The target is a SpoIIAA-like protein from Reichenbachiella: MSVEIISYKDISIIYTNLSGLAKEEGFEVLQEAVDVISQYPPKSVYSLINVEGIKINSAFIDEIKRVGKSNAPYVKGTAAVGLTSMTKLIARTMIKFTGRKAELFDTVEDAKEWLYLVHMGEK

The starting binder is a nanobody (VHH) of 121 residues: QWQLVESGGGLVQAGGSLRLSCTASGRITSSDRFGWYRQTAGNEREWVAFIDVNNITPYADSVKGRFTISRDNAKNTVYLQMNSLKPEDTAVYYCARTASSAGSKKYKTYWGQGTPVTVSS

Co-folded model of the target and the binder:
């Protein structure tokens, strides 16, 4: 589906669900996320990205980098779910080099809780 | 097109309260996002408060705990309740609405004309 603004405890989480999408659909959803996120004040956004079942190739990695750069002024934390063991290694390397507040999770529920802990200043 | 009209500004003593209103010319819905900004002479507009589609309301640190944003969709109006006002809150206050164009995923921000607030010591 498209980008959703979901409520979790006392925060809004911008949920970008790419699961199972073809490349062009995934790029459109990523751009929708950029547009939604840019409507928020600086450093006020908690972002959750689900890539379950999507084929992750160099084109998607480049698009994720572009989107991440666009979102950076607005985002306080980013969580991702749906990565495989191979793609987790790639994602951890990207997180390490950018220095952004981001983390990987096996479930959406754990990702939401981590974003809440970022909000509380505990992560 | 879309117009936003702010009202409720004025002169108030430090420690006092004001309630600003922002009335929209078009129907507002739960999918609209609103913010309050303020500006002093020679400076850029500063974000103050925001209300999103889930009614989550982030605030700038300088006003947190003193200001409250709310909306009344039936009255096409967004409010900013300002309590415990300080001379540093003196500014022109602007309402902003962010909405998509019809049939578009692009978002555009609409600004009001502003309502001045002066807080005397």
């Amino acid at each position: 589906m498209s980008v959703e603004i979901i409520s979790y405890k006392d925060i809004s989480i911008i949920y970008t669900n790419l699961s199972g999408l073809a490349k062009e659909e995934g790029f459109e959803v990523l751009q929708e996320a950029v547009d939604v996120i840019s409507q928020y004040p600086p450093k006020s956004v908690y972002s959750l990205i689900n890539v379950e079942g999507i084929k992750i190739n160099s084109a998607f990695i480049d698009e994720i980098k572009r989107v991440g750069k666009s979102n950076a002024p607005y985002v306080k934390g980013t969580a991702a779910v749906g990565l495989t063991s191979m793609t987790k290694l790639i994602a951890r390397t990207m997180i390490k080099f950018t220095g952004r507040k981001a983390e990987l999770f096996d479930t959406v529920e754990d990702a939401k809780e981590w974003l809440y802990l970022v909000h509380m200043g505990e992560k | 097109q879309w117009q936003l009209v702010e009202s409720g500004g004025g002169l108030v003593q430090a420690g006092g309260s004001l309630r600003l209103s922002c009335t929209a010319s078009g129907r507002i819905t739960s999918s609209d996002r609103f913010g309050w900004y303020r500006q002093t002479a020679g400076n850029e507009r500063e974000w103050v408060a925001f209300i999103d589609v889930n009614n989550i309301t982030p605030y700038a640190d300088s006003v947190k705990g003193r200001f409250t944003i709310s909306r009344d969709n039936a009255k096409n109006t967004v409010y900013l309740q300002m309590n415990s006002l300080k001379p540093e809150d003196t500014a022109v206050y602007y309402c902003a609405r962010t909405a998509s164009s019809a049939g578009s995923k692009k978002y555009k921000t609409y600004w009001g004309q502003g309502t001045p607030v002066t807080v005397s010591s």

Residues are numbered sequentially along each chain, without an antibody numbering scheme. All structures and effects described here are computed predictions, and none has been confirmed by experiment.

The site joins a strand region of the target, around I5, S7, I11 and S12, to a helix bearing E32, D35, V36 and Q39 and the loop that follows it. At the start, the binder's CDR2 covers the strands with V53, N54 and I56, while its D52 hydrogen-bonds to target S12 and Y40. Binder F50 lies against target Y40 and P41, and framework W47 also meets that proline. CDR3 faces the helix through T98, K105 and Y107. Each variant is made from the best design so far, the incumbent, and compared with it.

I56V leaves predicted binding about the same. The binder's isoleucine rests against target D10, I11 and S12. Valine, one carbon smaller but similarly branched, keeps I11 and S12 and gives up D10, which suggests that the extra reach is worth little. The starting design remains the incumbent.

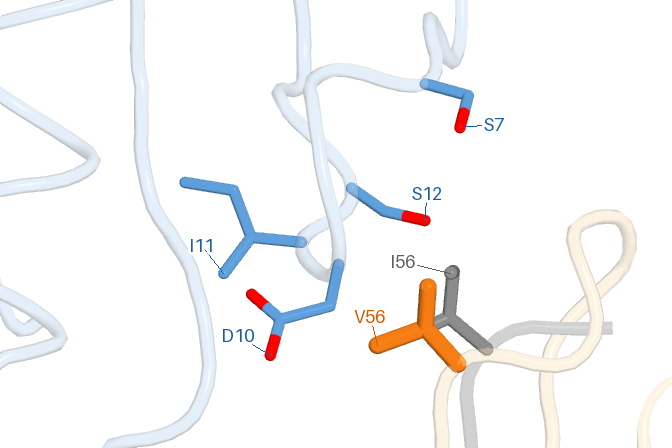
I56V is shown with the old side chain in gray, the new one in orange, and target S7, D10, I11 and S12 in blue. Dashes in these pictures mark polar contacts in a single prediction; the text follows the consensus of the predictions, so the two can differ.

N54P is predicted to weaken binding greatly. Binder N54 hydrogen-bonds to the backbone of target I5 and lies against S7, whereas the proline variant cannot be placed reliably on the target. Proline donates no hydrogen bond, and its ring restricts the backbone, so it may distort the CDR2 turn that presents the neighbouring side chains.

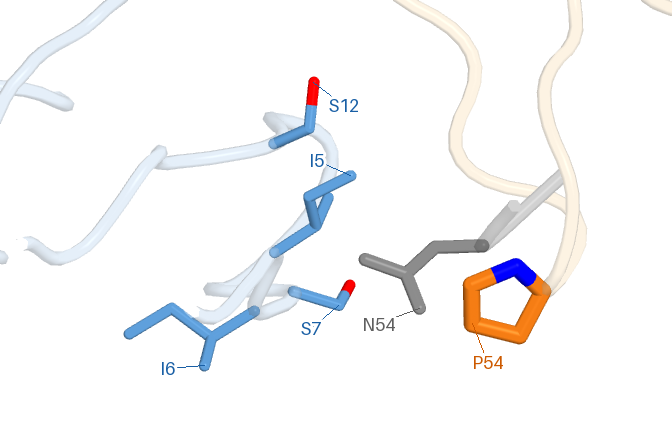
N54P is shown beside target I5, I6, S7 and S12.

S30D + T57P also brings a large predicted weakening. Neither binder S30 in CDR1 nor T57 in CDR2 has a lasting contact with the target, yet the variant has no dependable binding geometry. Lost contacts at these positions cannot explain it. A proline that reshapes CDR2 is plausible, but its effect cannot be separated from that of the new aspartate.

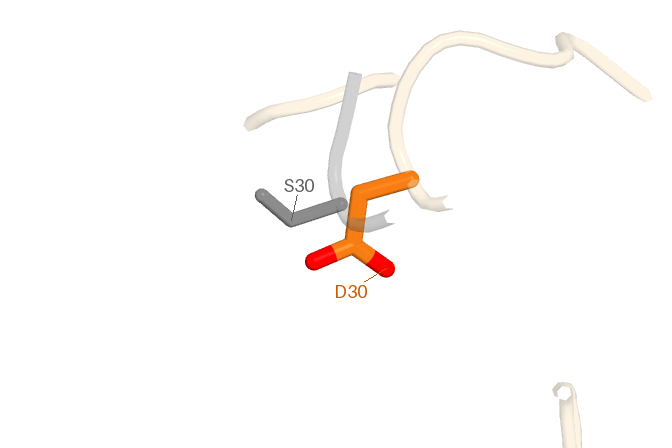
S30D is shown with no target residue near enough to be drawn.

With D52I, predicted binding weakens sharply. The binder's aspartate sits against target Y40 and hydrogen-bonds to it and to S12, linking the loop and strand parts of the site. Isoleucine is of broadly similar size but has no side-chain oxygen to accept a bond from a hydroxyl, which may be why the complex becomes uncertain.

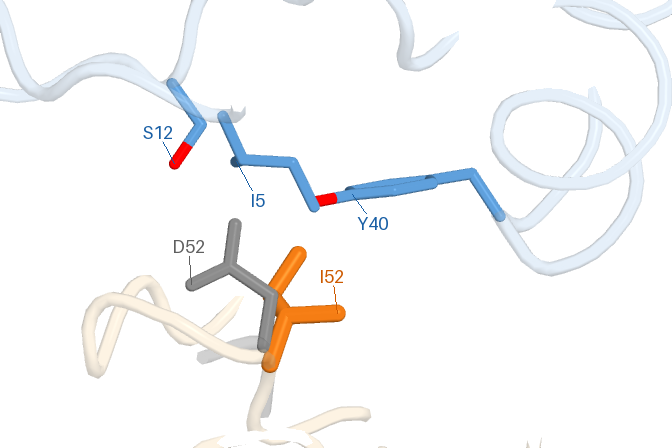
D52I is laid onto the incumbent's pose, with target I5, S12 and Y40.

Y107R is predicted to weaken binding. The binder's tyrosine spreads across D35, V36 and Q39 of the target helix, and with arginine no trustworthy arrangement emerges. A positive charge might seem suited to target D35, but a flexible, charged chain is probably a poor substitute for a broad ring over the nonpolar V36.

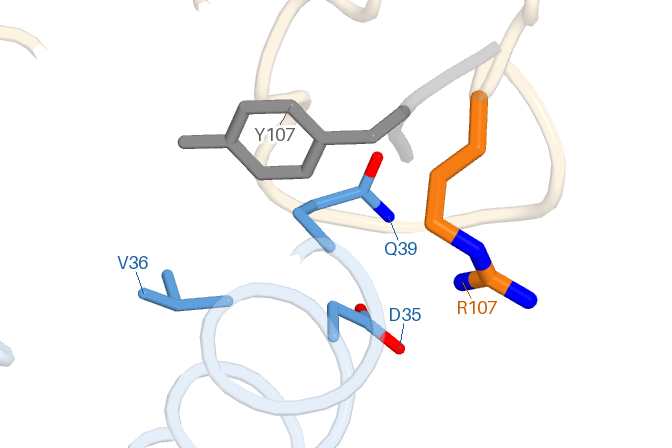
Y107R is laid onto the incumbent's pose, next to target D35, V36 and Q39.

T98K is predicted to strengthen binding greatly. Threonine hydrogen-bonds to target Q39, while lysine lies against it without that bond. The gains appear elsewhere: binder R33 now hydrogen-bonds to target Q39 and meets Y40, and binder N54 bonds to the backbone of target I6. The longer side chain may therefore help the surrounding loops settle onto the site. This variant becomes the incumbent.

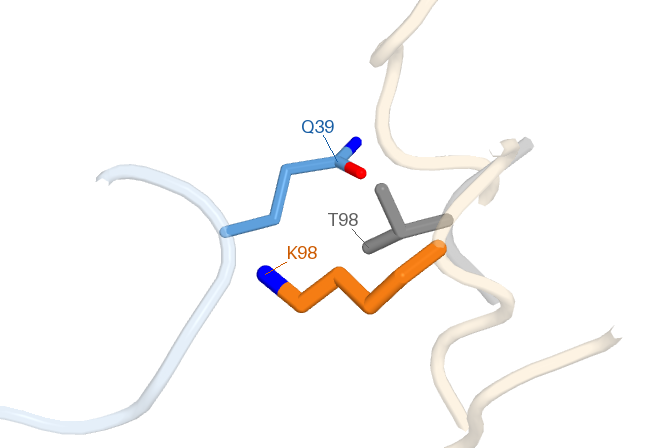
T98K is shown beside target Q39.

F50Y weakens predicted binding. The binder's ring still covers target Y40 and P41, and the added hydroxyl bonds to the backbone of Q39, but binder R33 loses its contact with target Y40. A new hydrogen bond need not be a net gain: burying a hydroxyl costs it its water partners and may displace neighbours. F50 stays.

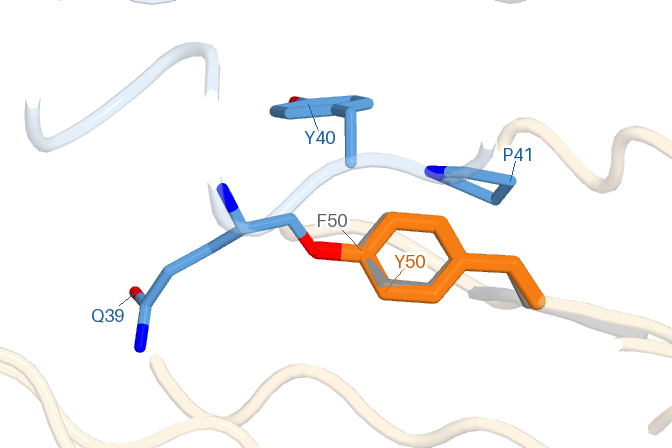
F50Y is shown with target Q39, Y40 and P41.

P58Y + S100R is predicted to strengthen binding. Neither original residue has a steady contact. Binder Y58 now lies against target Y40, P41 and S44, extending coverage of the loop, while binder R100 grazes the oppositely charged target E32. Either the added surface or the charge attraction could help, and the pair does not tell us which. Both changes join T98K in the incumbent.

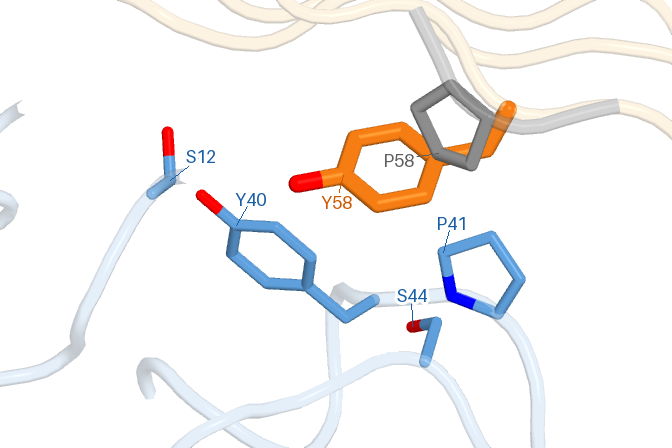
P58Y is shown among target S12, Y40, P41 and S44.

Y58M + K106Q makes little difference to predicted binding. Methionine keeps target Y40 but lets go of P41 and S44, and glutamine loses the lysine's faint contact with target D35. Meanwhile binder R33 settles against target Y40 and hydrogen-bonds to it, and binder N54 loses a bond it has by now formed with target S12. Gains and losses may cancel, and neither change is kept.

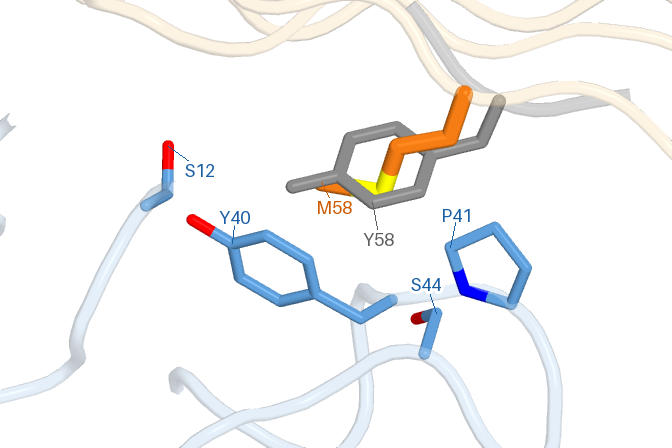
Y58M is shown near target S12, Y40, P41 and S44.

D52F + K108T is predicted to weaken binding severely. The variant has no reliable placement. Binder K108 only brushes target Q39, whereas phenylalanine at 52 removes the group that bonds to target S12 and Y40 and adds a bulky ring. Given D52I, position 52 is the likelier cause, although K108T is not tested alone.

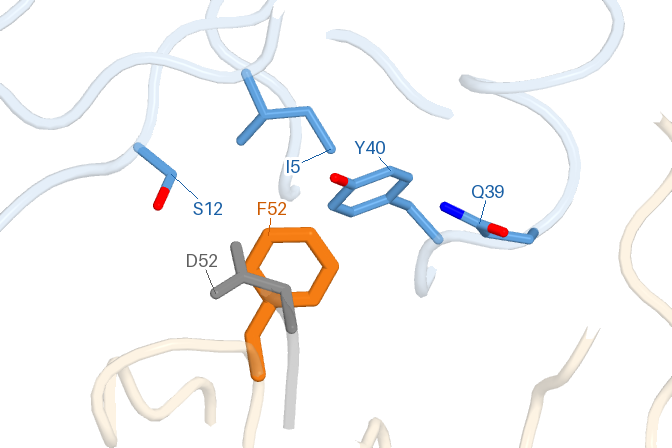
D52F is shown with target I5, S12, Q39 and Y40.

After K105N, predicted binding is essentially unchanged. In the incumbent, binder K105 makes only glancing contact with target E28 and D35, and asparagine still skims D35. A lysine near acidic residues can look important, but such loose contact seems to contribute little here. The incumbent keeps K105.

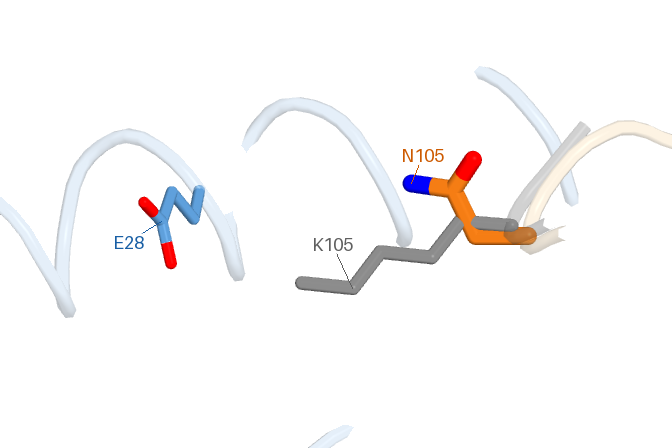
K105N is shown near target E28.

D52V greatly weakens predicted binding, leaving the binder's position on the target unresolved. Valine is compact, so excess bulk is an unlikely explanation. Like isoleucine and phenylalanine, it offers no polar side-chain partner to target S12 and Y40, which points to the loss of the aspartate's hydrogen bonding.

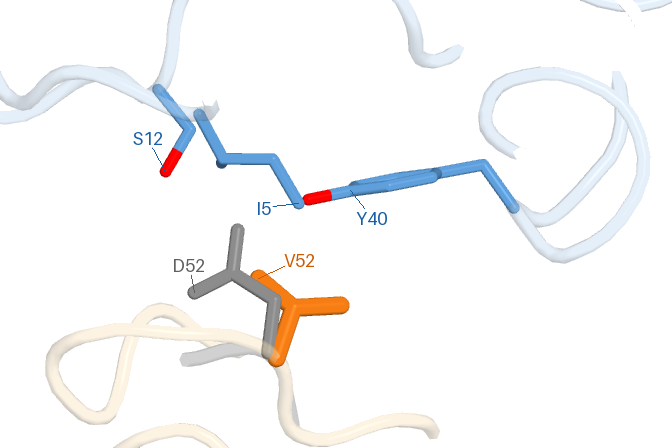
D52V is laid onto the incumbent's pose, beside target I5, S12 and Y40.

N54K + Y58N has no appreciable effect on predicted binding. Lysine gives up the asparagine's hydrogen bonds to target S12 and the I5 backbone but lies along I5 and S7, while binder N58 only just reaches target S44. In possible compensation, binder R33 contacts and hydrogen-bonds to target Y40, and binder F50 meets target Q39. Neither the bonds from 54 nor the ring at 58 appears indispensable. The incumbent stands.

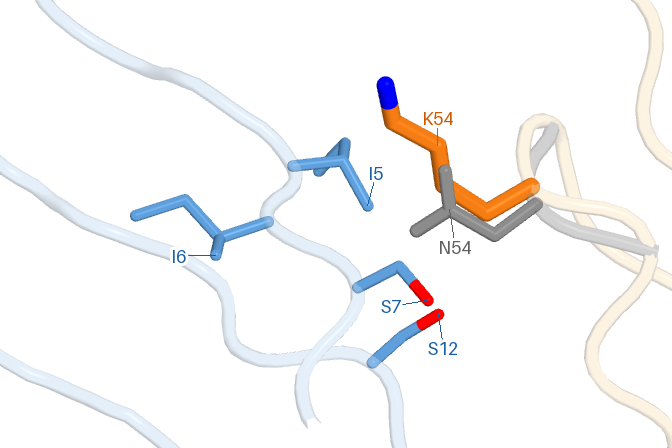
N54K is shown alongside target I5, I6, S7 and S12.

N54M is predicted to strengthen binding. Methionine surrenders the same hydrogen bonds and rests on target I5 and S7. Binder I56 regains a contact with target S12 that it lost with P58Y + S100R, although binder Y58 slips off target P41. A flexible, nonpolar chain probably suits the target's isoleucine and is cheaper to bury than an amide. This also suggests that proline's problem here is backbone shape more than lost bonding. N54M is carried forward.

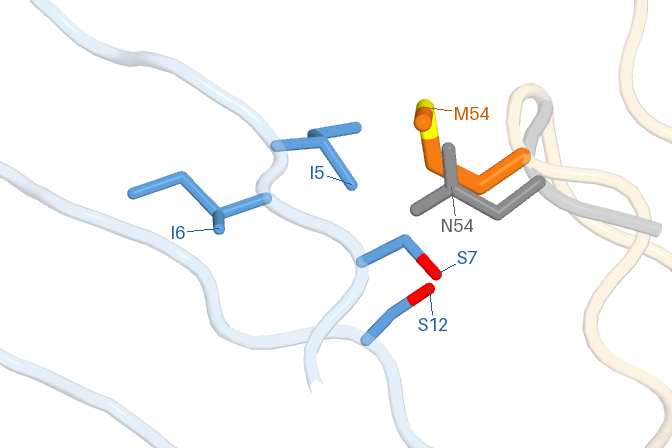
N54M is shown with target I5, I6, S7 and S12.

For D52Y, the prediction is a large weakening of binding, with no well-defined complex. Tyrosine can form hydrogen bonds, but its hydroxyl sits at the far end of a large ring and is uncharged. It presumably cannot meet target S12 and Y40 where the binder's short carboxylate does.

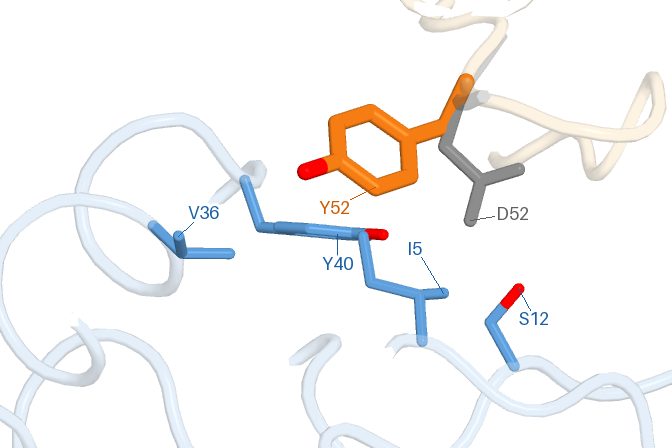
D52Y is laid onto the incumbent's pose, among target I5, S12, V36 and Y40.

Y107S is predicted to weaken binding. Serine stays against target Q39 and hydrogen-bonds to it and to the backbone of D35, but the ring's packing against D35 and V36 is gone. Binder I56 also loses target S12. Together with Y107R, this suggests that the helix rewards broad surface coverage more than added polar groups. Y107 is retained.

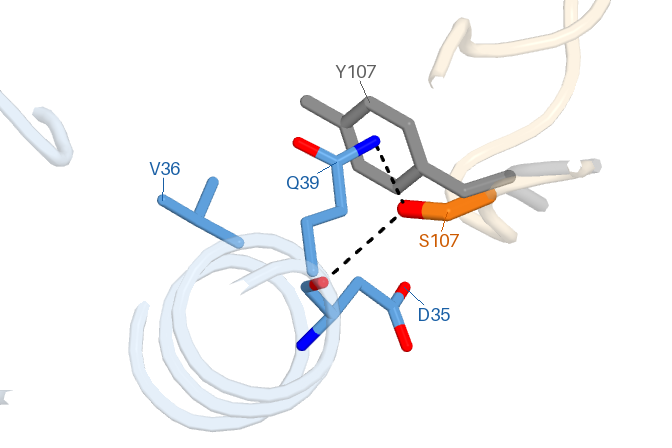
Y107S is shown beside target D35, V36 and Q39.

R33M strengthens predicted binding. In the incumbent, this CDR1 arginine only skirts target I5, V36, Q39 and Y40, whereas methionine sits firmly against Q39 and Y40. Binder Y58 recovers target P41, binder K98 hydrogen-bonds to target Q39, and binder K105 meets target E32, though binder Y107 no longer rests on target D35. Methionine may fill this central space without the cost of burying a poorly paired charge. The variant becomes the incumbent.

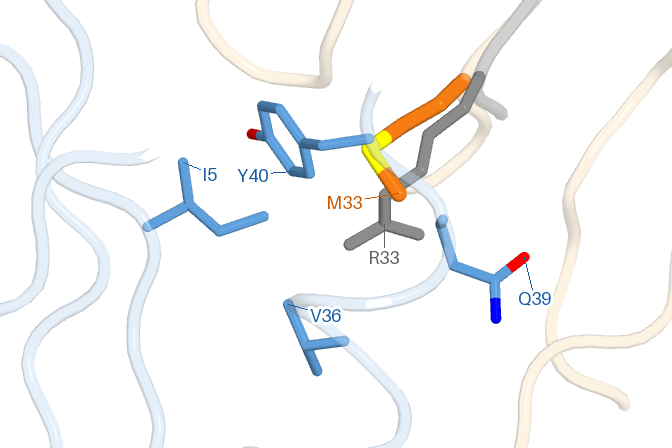
R33M is shown among target I5, V36, Q39 and Y40.

I56V, made on this incumbent, again leaves predicted binding about level. Valine keeps target I11 and S12 and loses D10, just as it does in the starting design. The same result in two backgrounds supports the view that this contact is dispensable. I56 stays.

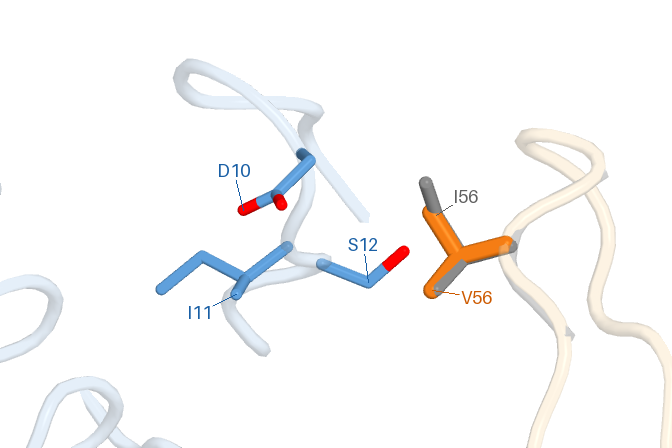
I56V is shown next to target D10, I11 and S12.

The best design overall carries R33M + N54M + P58Y + T98K + S100R and is predicted to bind far more strongly than the start: QWQLVESGGGLVQAGGSLRLSCTASGRITSSDMFGWYRQTAGNEREWVAFIDVMNITYYADSVKGRFTISRDNAKNTVYLQMNSLKPEDTAVYYCARKARSAGSKKYKTYWGQGTPVTVSS

Its interface is modelled with confidence. Binder M54 lies along target I5, I6 and S7, while binder M33, F50, D52 and Y58 gather around target Y40. On the helix, binder R100 forms a salt bridge with target E32, and the backbone of binder Y107 hydrogen-bonds to target D35.

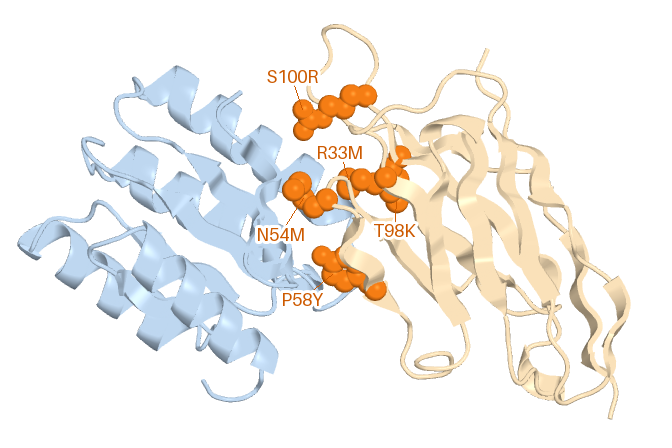
The whole final complex is shown with the target in pale blue, the binder in pale orange, and the side chains that differ from the start as orange spheres.

Against this target, the predictions favor above all a short hydrogen-bond acceptor between target S12 and Y40, supplied by binder D52. Around it they favor largely nonpolar packing: methionine at binder 33 against target Q39 and Y40, phenylalanine at binder 50 over target Y40 and P41, and methionine at binder 54 along the target strand. On the helix, they favor a broad aromatic ring at binder 107 and lysine over threonine at binder 98. Binder Y58 and R100 help as a pair, though their separate shares are unknown and position 58 accepts other residues in combined variants. Binder 56 tolerates valine, and 105 tolerates asparagine.

The predictions argue against nonpolar or aromatic replacements for binder D52, proline at 54 and possibly at 57, an added hydroxyl at 50, and arginine or serine in place of the ring at 107. They favor keeping the polar anchor at 52 and fitting close packing around it, without trading that packing for extra hydrogen bonds.